User: The target is a GIY-YIG nuclease family protein from Rhodobacterales.

Target sequence: MAIDRRAARAAWKQRDEIWTIYAARTGGQVWVGVTRDVEAIRNRLSFTLRMQDCRTKGMQAAWDGNLEIEALEELDPTLSPMARRDTAQERRDHWCETLGATAIEA

Starting nanobody, numbered sequentially along the chain: QVQLVESGGGLVQAGGSLRLSCAASGRTLDNFTIGWFRQAPGKEREIVGAIYWKYGVPYYADSVRGRVTISRDYAQNTVYLQMNSLKPEDTAVYYCAAVELGYFRYNLGEEDFDYWGQGTQVTVSS

In silico complex, binder last:
Amino acid sequence: MAIDRRAARAAWKQRDEIWTIYAARTGGQVWVGVTRDVEAIRNRLSFTLRMQDCRTKGMQAAWDGNLEIEALEELDPTLSPMARRDTAQERRDHWCETLGATAIEA
Amino acid sequence: QVQLVESGGGLVQAGGSLRLSCAASGRTLDNFTIGWFRQAPGKEREIVGAIYWKYGVPYYADSVRGRVTISRDYAQNTVYLQMNSLKPEDTAVYYCAAVELGYFRYNLGEEDFDYWGQGTQVTVSS
């Protein structure tokens, strides 16, 4: 199927680093951050919340035993490192406005 | 398994406005990006913009930025392309397209979309 070829090529060409804007949800509240690895963020936040040691502003207090992580937007991998950093901040802030979310500072 | 039907095309005077609709059926669109493309005579099909359905977040090509608005009606499973200040150069067949990504990806092109409508003709006269 042609679908496999397209997905495989994209992953191969972008295997270095893909910056992703993500939403984290717990306790009816939303945070938006930037990550290079959505699963790593999911694991870190889940672990630190269970250990009562989550440092994300307000998240430990809001935690209700559940954590949802959702990818919102992948940034253009062809951007220069400086442009990518600036774009990530702009897109994070846009998503915060859209979702009524708290920004997660890097 | 997603069906897309465009409507709202027609003849319009330069400087005028037109709203195109894309009605979707077959599946919920929660994880879809819906794109608008156009193809002028003798030119390659180009993206006009897209919208991430779940959150209603639109994206626009630089060539049309400021003159178009993409929005959606969540209840009617419909995406709109509002075009203002139309020019003869906007004359084209306009297509609605869809892809299930679960997020928005920058720099999407026609090869990234899986479902396509039949297109609706927009003709802008001077």

Every structure and every change in binding discussed here is a computed prediction, not a measurement.

What does the first swap, Y55W in the binder's CDR2, do?

Reply: Y55W is predicted to destabilize the complex, so the starting design remains the current lead. Binder Tyr55 hydrogen-bonds to target Arg25 and Glu70 and rests against Glu70, Leu72, Trp95 and Leu99. Tryptophan is bulkier and lacks the hydroxyl, which may spoil that fit, though the variant cannot be placed reliably.

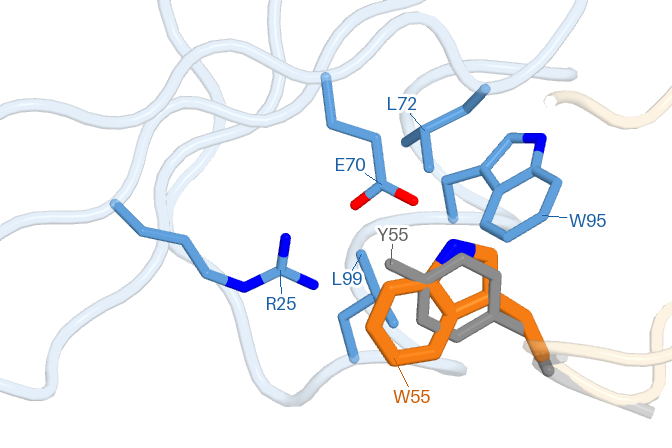
Y55W laid onto the earlier pose, with the old side chain gray, the new one orange, and target Arg25, Glu70, Leu72, Trp95 and Leu99 blue. In every panel, a dashed line is a polar contact in that particular model; the description keeps to bonds found in a majority of the models.

User: What about F104G, in CDR3?

Reply: Predicted affinity is lower with F104G, and it is dropped. Binder Phe104 forms backbone-to-backbone hydrogen bonds with Leu72 and Glu74 on a target strand and leans on Glu73 between them. The variant's pose is uncertain, but glycine removes the side chain and adds flexibility, which could loosen this pairing.

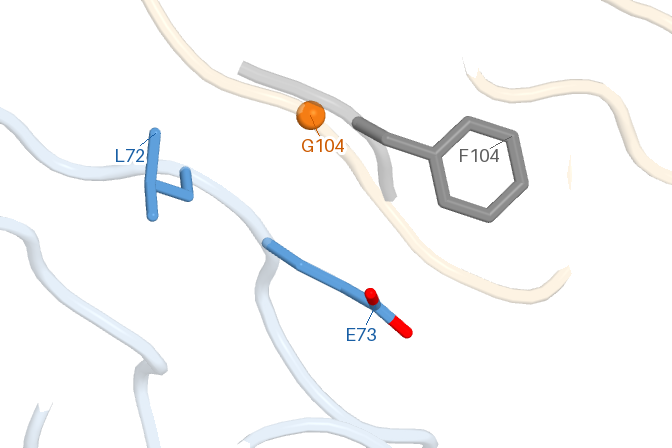
F104G overlaid on the earlier pose, beside target Leu72 and Glu73.

User: And F104I at the same position?

Reply: F104I is superior by the score and becomes the current lead. Binder Ile104 keeps the backbone bonds to target Leu72 and Glu74 and the contact with Glu73, so the contacts do not explain the gain. One possibility is that isoleucine, being beta-branched, favors the extended backbone needed to pair with a strand.

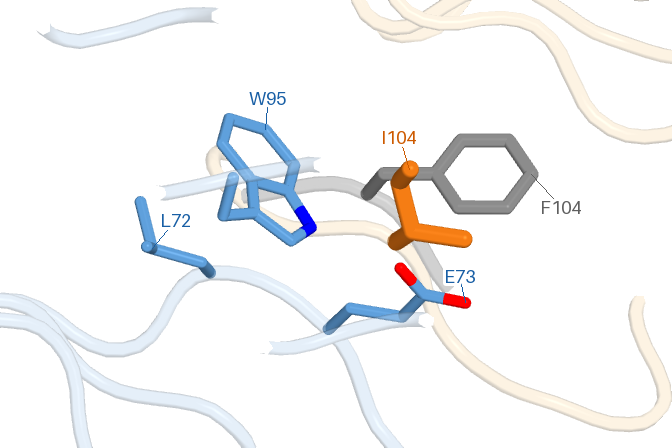
F104I with target Leu72, Glu73 and Trp95.

User: With Ile104 carried forward, how does Y55E fare?

Reply: The Y55E variant is expected to be a far weaker binder than the current lead. No dependable pose emerges. Glutamate gives up the ring that lay against target Leu72, Trp95 and Leu99, and it would probably bring a negative charge near target Glu70.

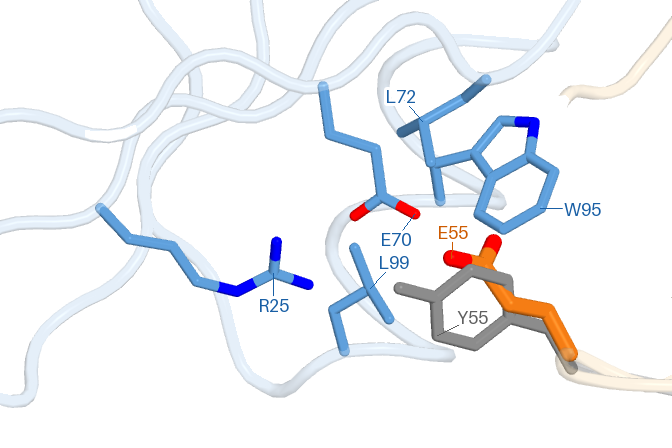
Y55E superimposed on the earlier pose, among target Arg25, Glu70, Leu72 and Trp95.

User: What happens with E111W in CDR3?

Reply: E111W leaves predicted affinity about the same and is not kept. Binder Glu111 has a backbone hydrogen bond with target Arg6, whereas tryptophan finds no lasting contact and the pose shifts. That bond seems to contribute little.

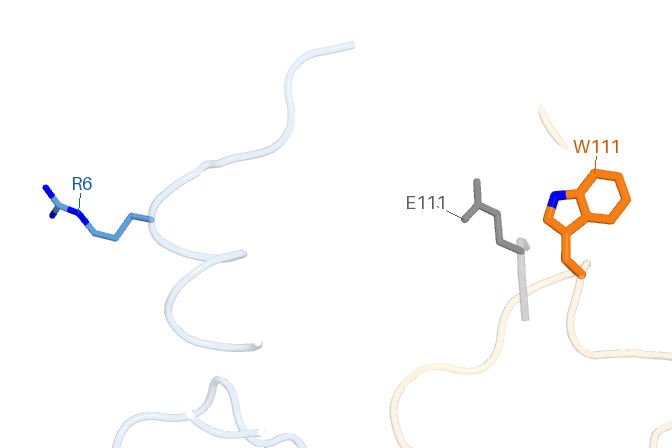
E111W with target Arg6.

User: How does Y103R, also in CDR3, compare?

Reply: By the score, Y103R is far inferior to the current lead. Binder Tyr103 lies against target Ala71, Leu72 and Glu74. A long, charged arginine may suit this partly nonpolar stretch of strand poorly, although its own contacts cannot be assigned with confidence.

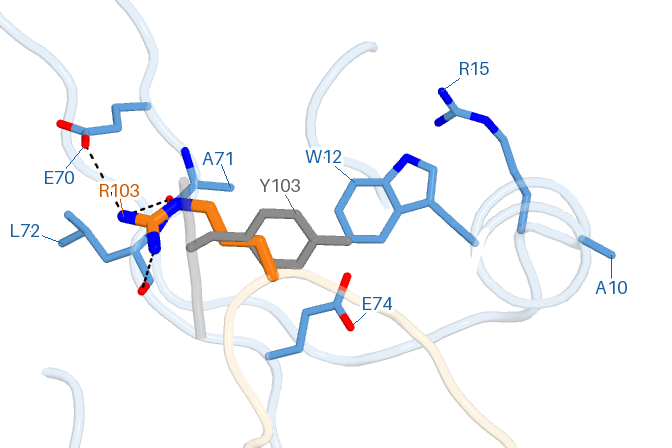
Y103R with target residues including Arg15, Ala71, Leu72 and Glu74.

User: What does the round with Y55L show?

Reply: Y55L is predicted to destabilize the complex greatly, and it yields no trustworthy pose. Leucine is hydrophobic, but it is shorter than tyrosine and its side chain cannot hydrogen-bond to target Arg25 or Glu70. Nonpolar character alone appears insufficient here.

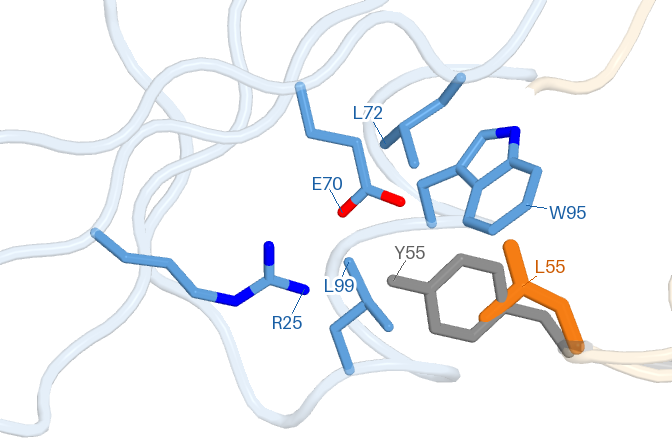
Y55L placed on the earlier pose, with target Arg25, Glu70, Trp95 and Leu99.

User: And Y55F?

Reply: Predicted affinity is much lower with Y55F, and the binding geometry becomes uncertain. Phenylalanine keeps the ring and removes only the hydroxyl. This makes it the clearest hint that the hydrogen bonds from binder Tyr55 to target Arg25 and Glu70 matter.

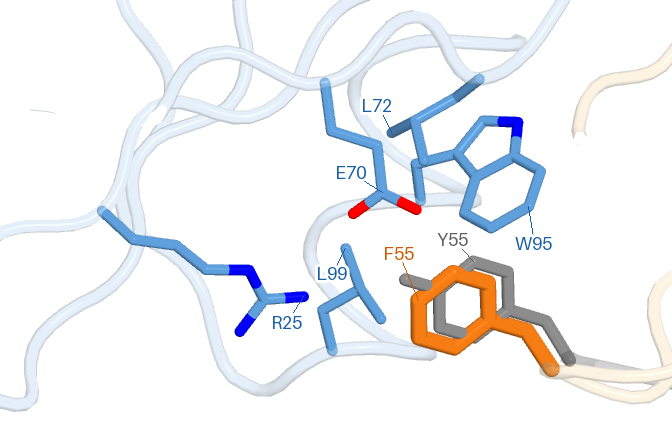
Y55F among target Arg25, Glu70, Leu72, Trp95 and Leu99.

User: What does Y52N do, nearby in CDR2?

Reply: Y52N is about level by the score, so the current lead stands. Binder Tyr52 touches target Trp95, while asparagine makes no consistent contact. The loss may be tolerated because binder Tyr55 and Val57 also meet that tryptophan in the starting design.

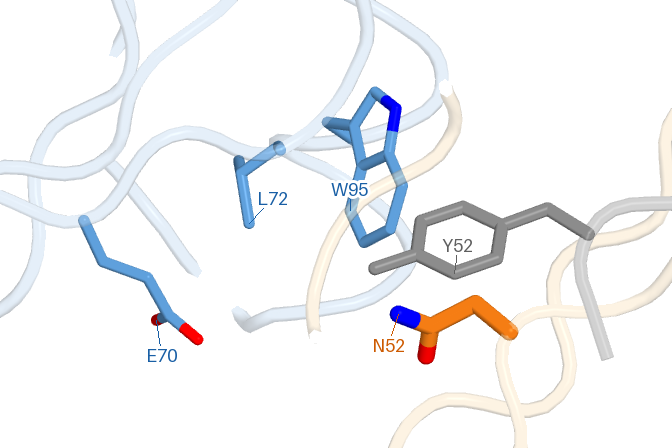
Y52N with target Glu70, Leu72 and Trp95.

User: How does Y55S turn out?

Reply: A far weaker binder is expected from Y55S, with no settled pose. Serine has a hydroxyl, but probably holds it too close to the backbone to reach target Arg25 and Glu70. It also has no ring to cover target Leu72, Trp95 and Leu99.

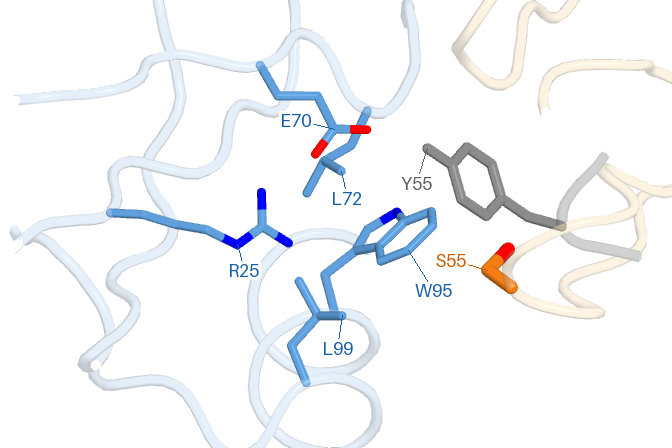
Y55S with target Arg25, Glu70, Leu72, Trp95 and Leu99.

User: And Y55G?

Reply: Y55G is far inferior by the score, leaving the current lead unchanged. The variant cannot be positioned reliably. Without a side chain, it presumably loses both the polar bonds to target Arg25 and Glu70 and the packing against the target helix at Trp95 and Leu99.

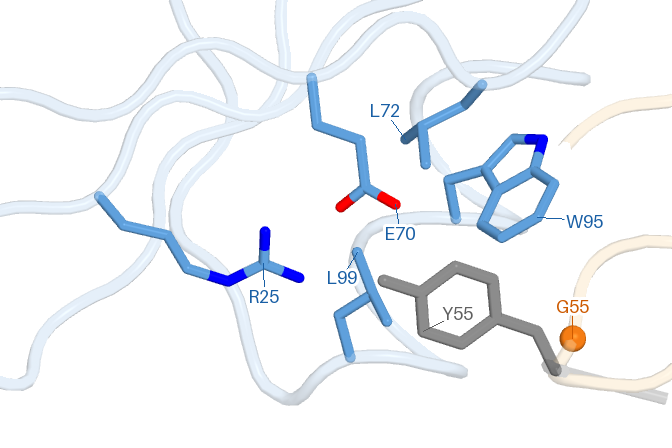
Y55G laid onto the earlier pose, near target Arg25, Glu70, Trp95 and Leu99.

User: What is the effect of Y106N in CDR3?

Reply: Y106N is predicted to destabilize the complex severely. Binder Tyr106 spreads across target Ile18, Glu74, Asp76 and Pro77. The small, neutral asparagine probably gives up that surface with nothing in return, though there is no reliable pose to confirm it.

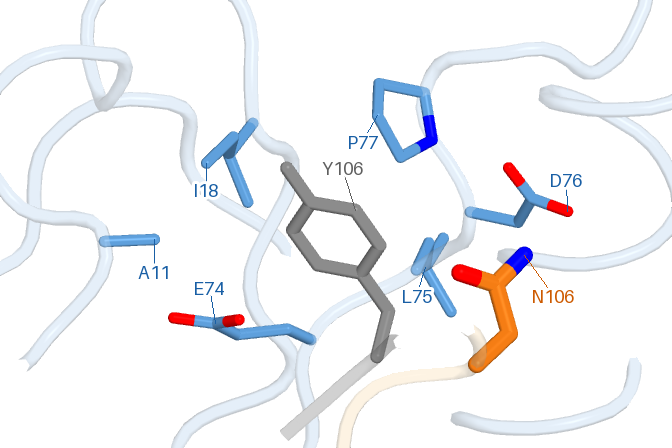
Y106N overlaid on the earlier pose, with target Ile18, Glu74, Asp76 and Pro77.

User: And Y106R?

Reply: With Y106R the design is expected to be a much stronger binder, and it becomes the current lead. Binder Arg106 gives up tyrosine's contacts with target Ile18, Glu74 and Pro77, stays against Asp76 and forms a salt bridge with Glu73. Elsewhere, binder Ile104 now reaches target Trp95, and binder Asn107 regains a hydrogen bond to target Asp76 seen in the starting design. A positive charge plausibly suits this acidic stretch well enough to outweigh the like charge of target Arg91 nearby.

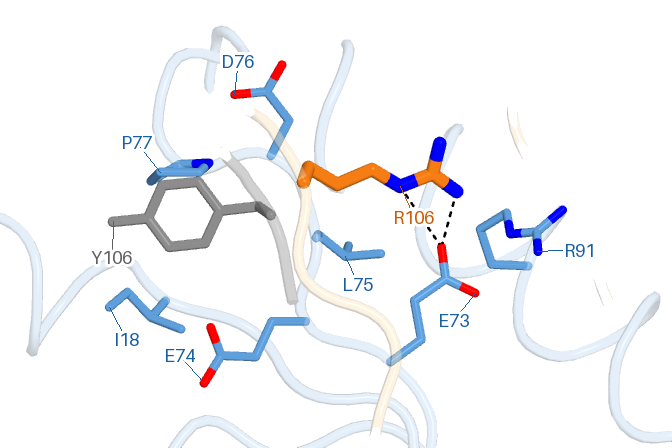
Y106R with target residues including Glu73, Asp76 and Arg91.

User: With Ile104 and Arg106 in the binder, what does N107Y do?

Reply: N107Y lowers predicted affinity and is set aside. The hydrogen bond from binder Asn107 to target Asp76 gives way to simple packing. Binder Tyr52 also loses contact with target Trp95, and binder Arg106 with target Asp76, suggesting that the larger ring disturbs the surrounding fit.

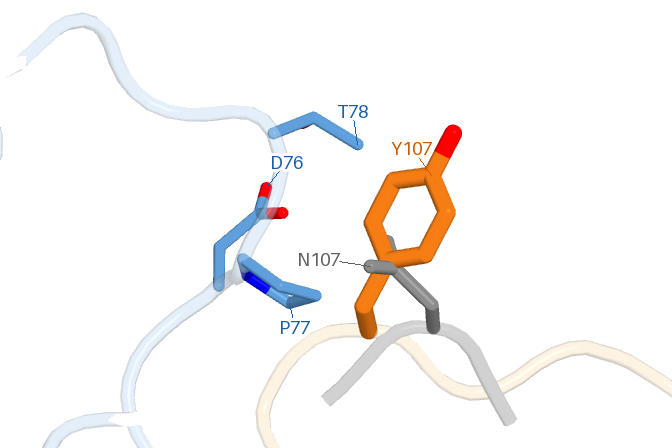
N107Y beside target Asp76, Pro77 and Thr78.

User: How about Y103K?

Reply: Y103K is expected to give a far weaker binder, and its placement is unresolved. Binder Tyr103 covers target Ala71, Leu72 and Glu74. Lysine fares as arginine did, which suggests that long, positive side chains fit this spot badly despite the acidic residues nearby.

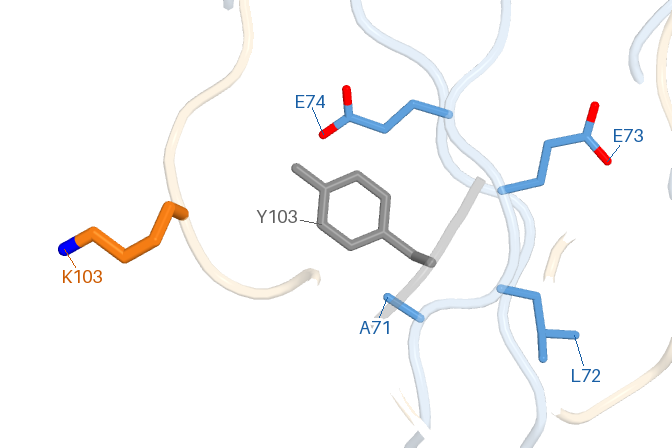
Y103K superimposed on the earlier pose, along target Ala71, Leu72, Glu73 and Glu74.

User: What comes of R105H in CDR3?

Reply: The score rates R105H far inferior to the current lead. Binder Arg105 only grazes target Glu74, whereas histidine hydrogen-bonds to it and rests against target Arg9. However, binder Asn107 loses its bond to target Asp76. That loss, or the reduced positive charge beside an acidic surface, may outweigh the new contacts.

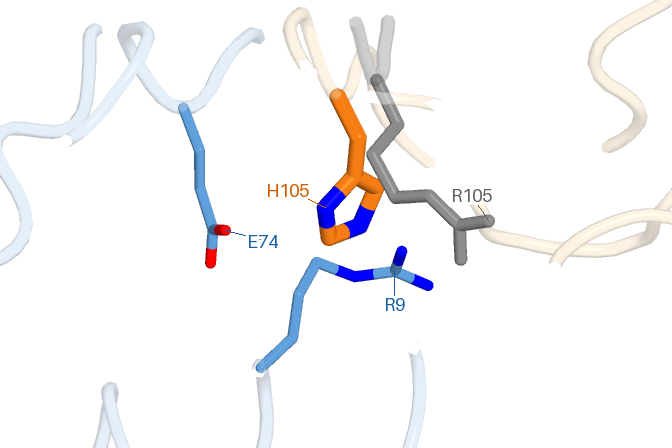
R105H with target Arg9 and Glu74.

User: And the round with N107E?

Reply: N107E is predicted to destabilize the complex and is not kept. Binder Glu107 gains a backbone hydrogen bond with target Arg9 and touches Pro77, but it replaces the bond to target Asp76 with a probably repulsive pairing of negative charges. As with N107Y, binder Tyr52 parts from target Trp95, and binder Arg106 from target Asp76.

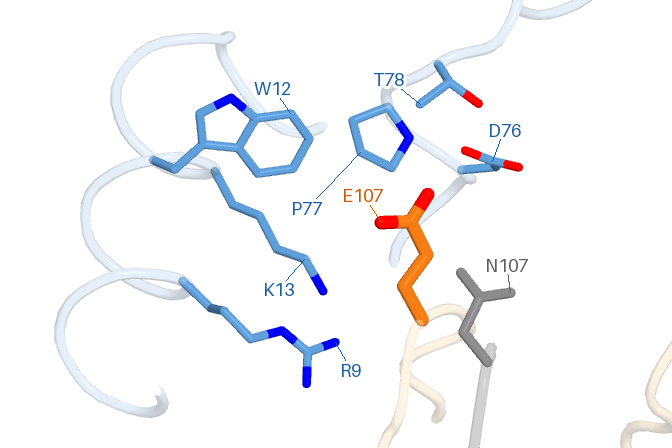
N107E with target residues including Arg9, Asp76 and Pro77.

User: What does Y103V do?

Reply: Predicted affinity is higher with Y103V, which becomes the current lead. Binder Val103 keeps tyrosine's contacts with target Ala71, Leu72 and Glu74 and adds Glu73. Binder Arg105 now forms a salt bridge with target Glu74, while binder Tyr52 leaves target Trp95. A compact, beta-branched side chain may sit more snugly along the strand and leave room for that bridge.

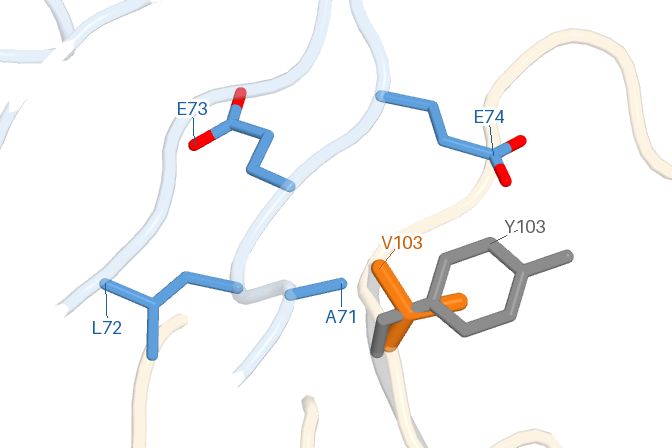
Y103V along target Ala71, Leu72, Glu73 and Glu74.

User: Which design is best overall?

Reply: The best carries F104I, Y106R and Y103V. It is expected to be a much stronger binder than the starting nanobody, and its interface is predicted with confidence.

Final sequence: QVQLVESGGGLVQAGGSLRLSCAASGRTLDNFTIGWFRQAPGKEREIVGAIYWKYGVPYYADSVRGRVTISRDYAQNTVYLQMNSLKPEDTAVYYCAAVELGVIRRNLGEEDFDYWGQGTQVTVSS

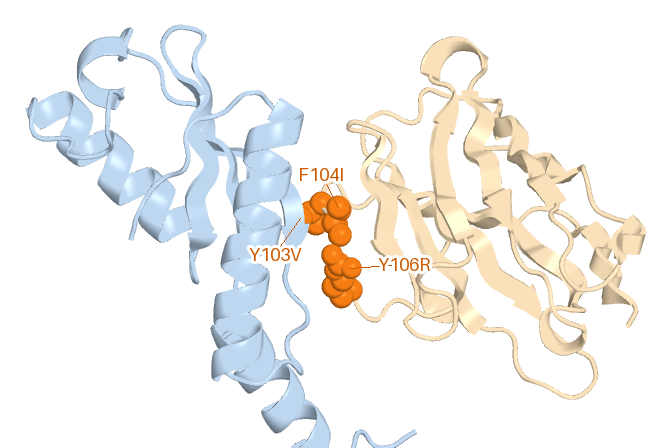
The whole final complex, with the target pale blue, the binder pale orange, and the side chains changed by Y103V, F104I and Y106R as orange spheres.

User: What does this target want from a binder?

Reply: In CDR2, the predictions favor tyrosine at position 55, where it packs against target Leu72, Trp95 and Leu99 and hydrogen-bonds to Arg25 and Glu70. Beside it, binder Lys54 pairs with target Glu70 and binder Val57 meets target Trp95, though neither position is tested by a swap.

In CDR3, they favor beta-branched hydrophobic residues along the target strand: valine at 103 and isoleucine at 104, whose backbone pairs with target Leu72 and Glu74. Binder arginines at 105 and 106 complement target Glu74 and Glu73 respectively, and a small, neutral asparagine at 107 hydrogen-bonds to target Asp76. Binder positions 52 and 111 seem to matter less, judging from one swap each.

On the binder, the predictions argue against replacing Tyr55, even with phenylalanine. They also disfavor long positive side chains at 103, glycine at 104, histidine at 105, asparagine at 106, and a bulky or acidic residue at 107.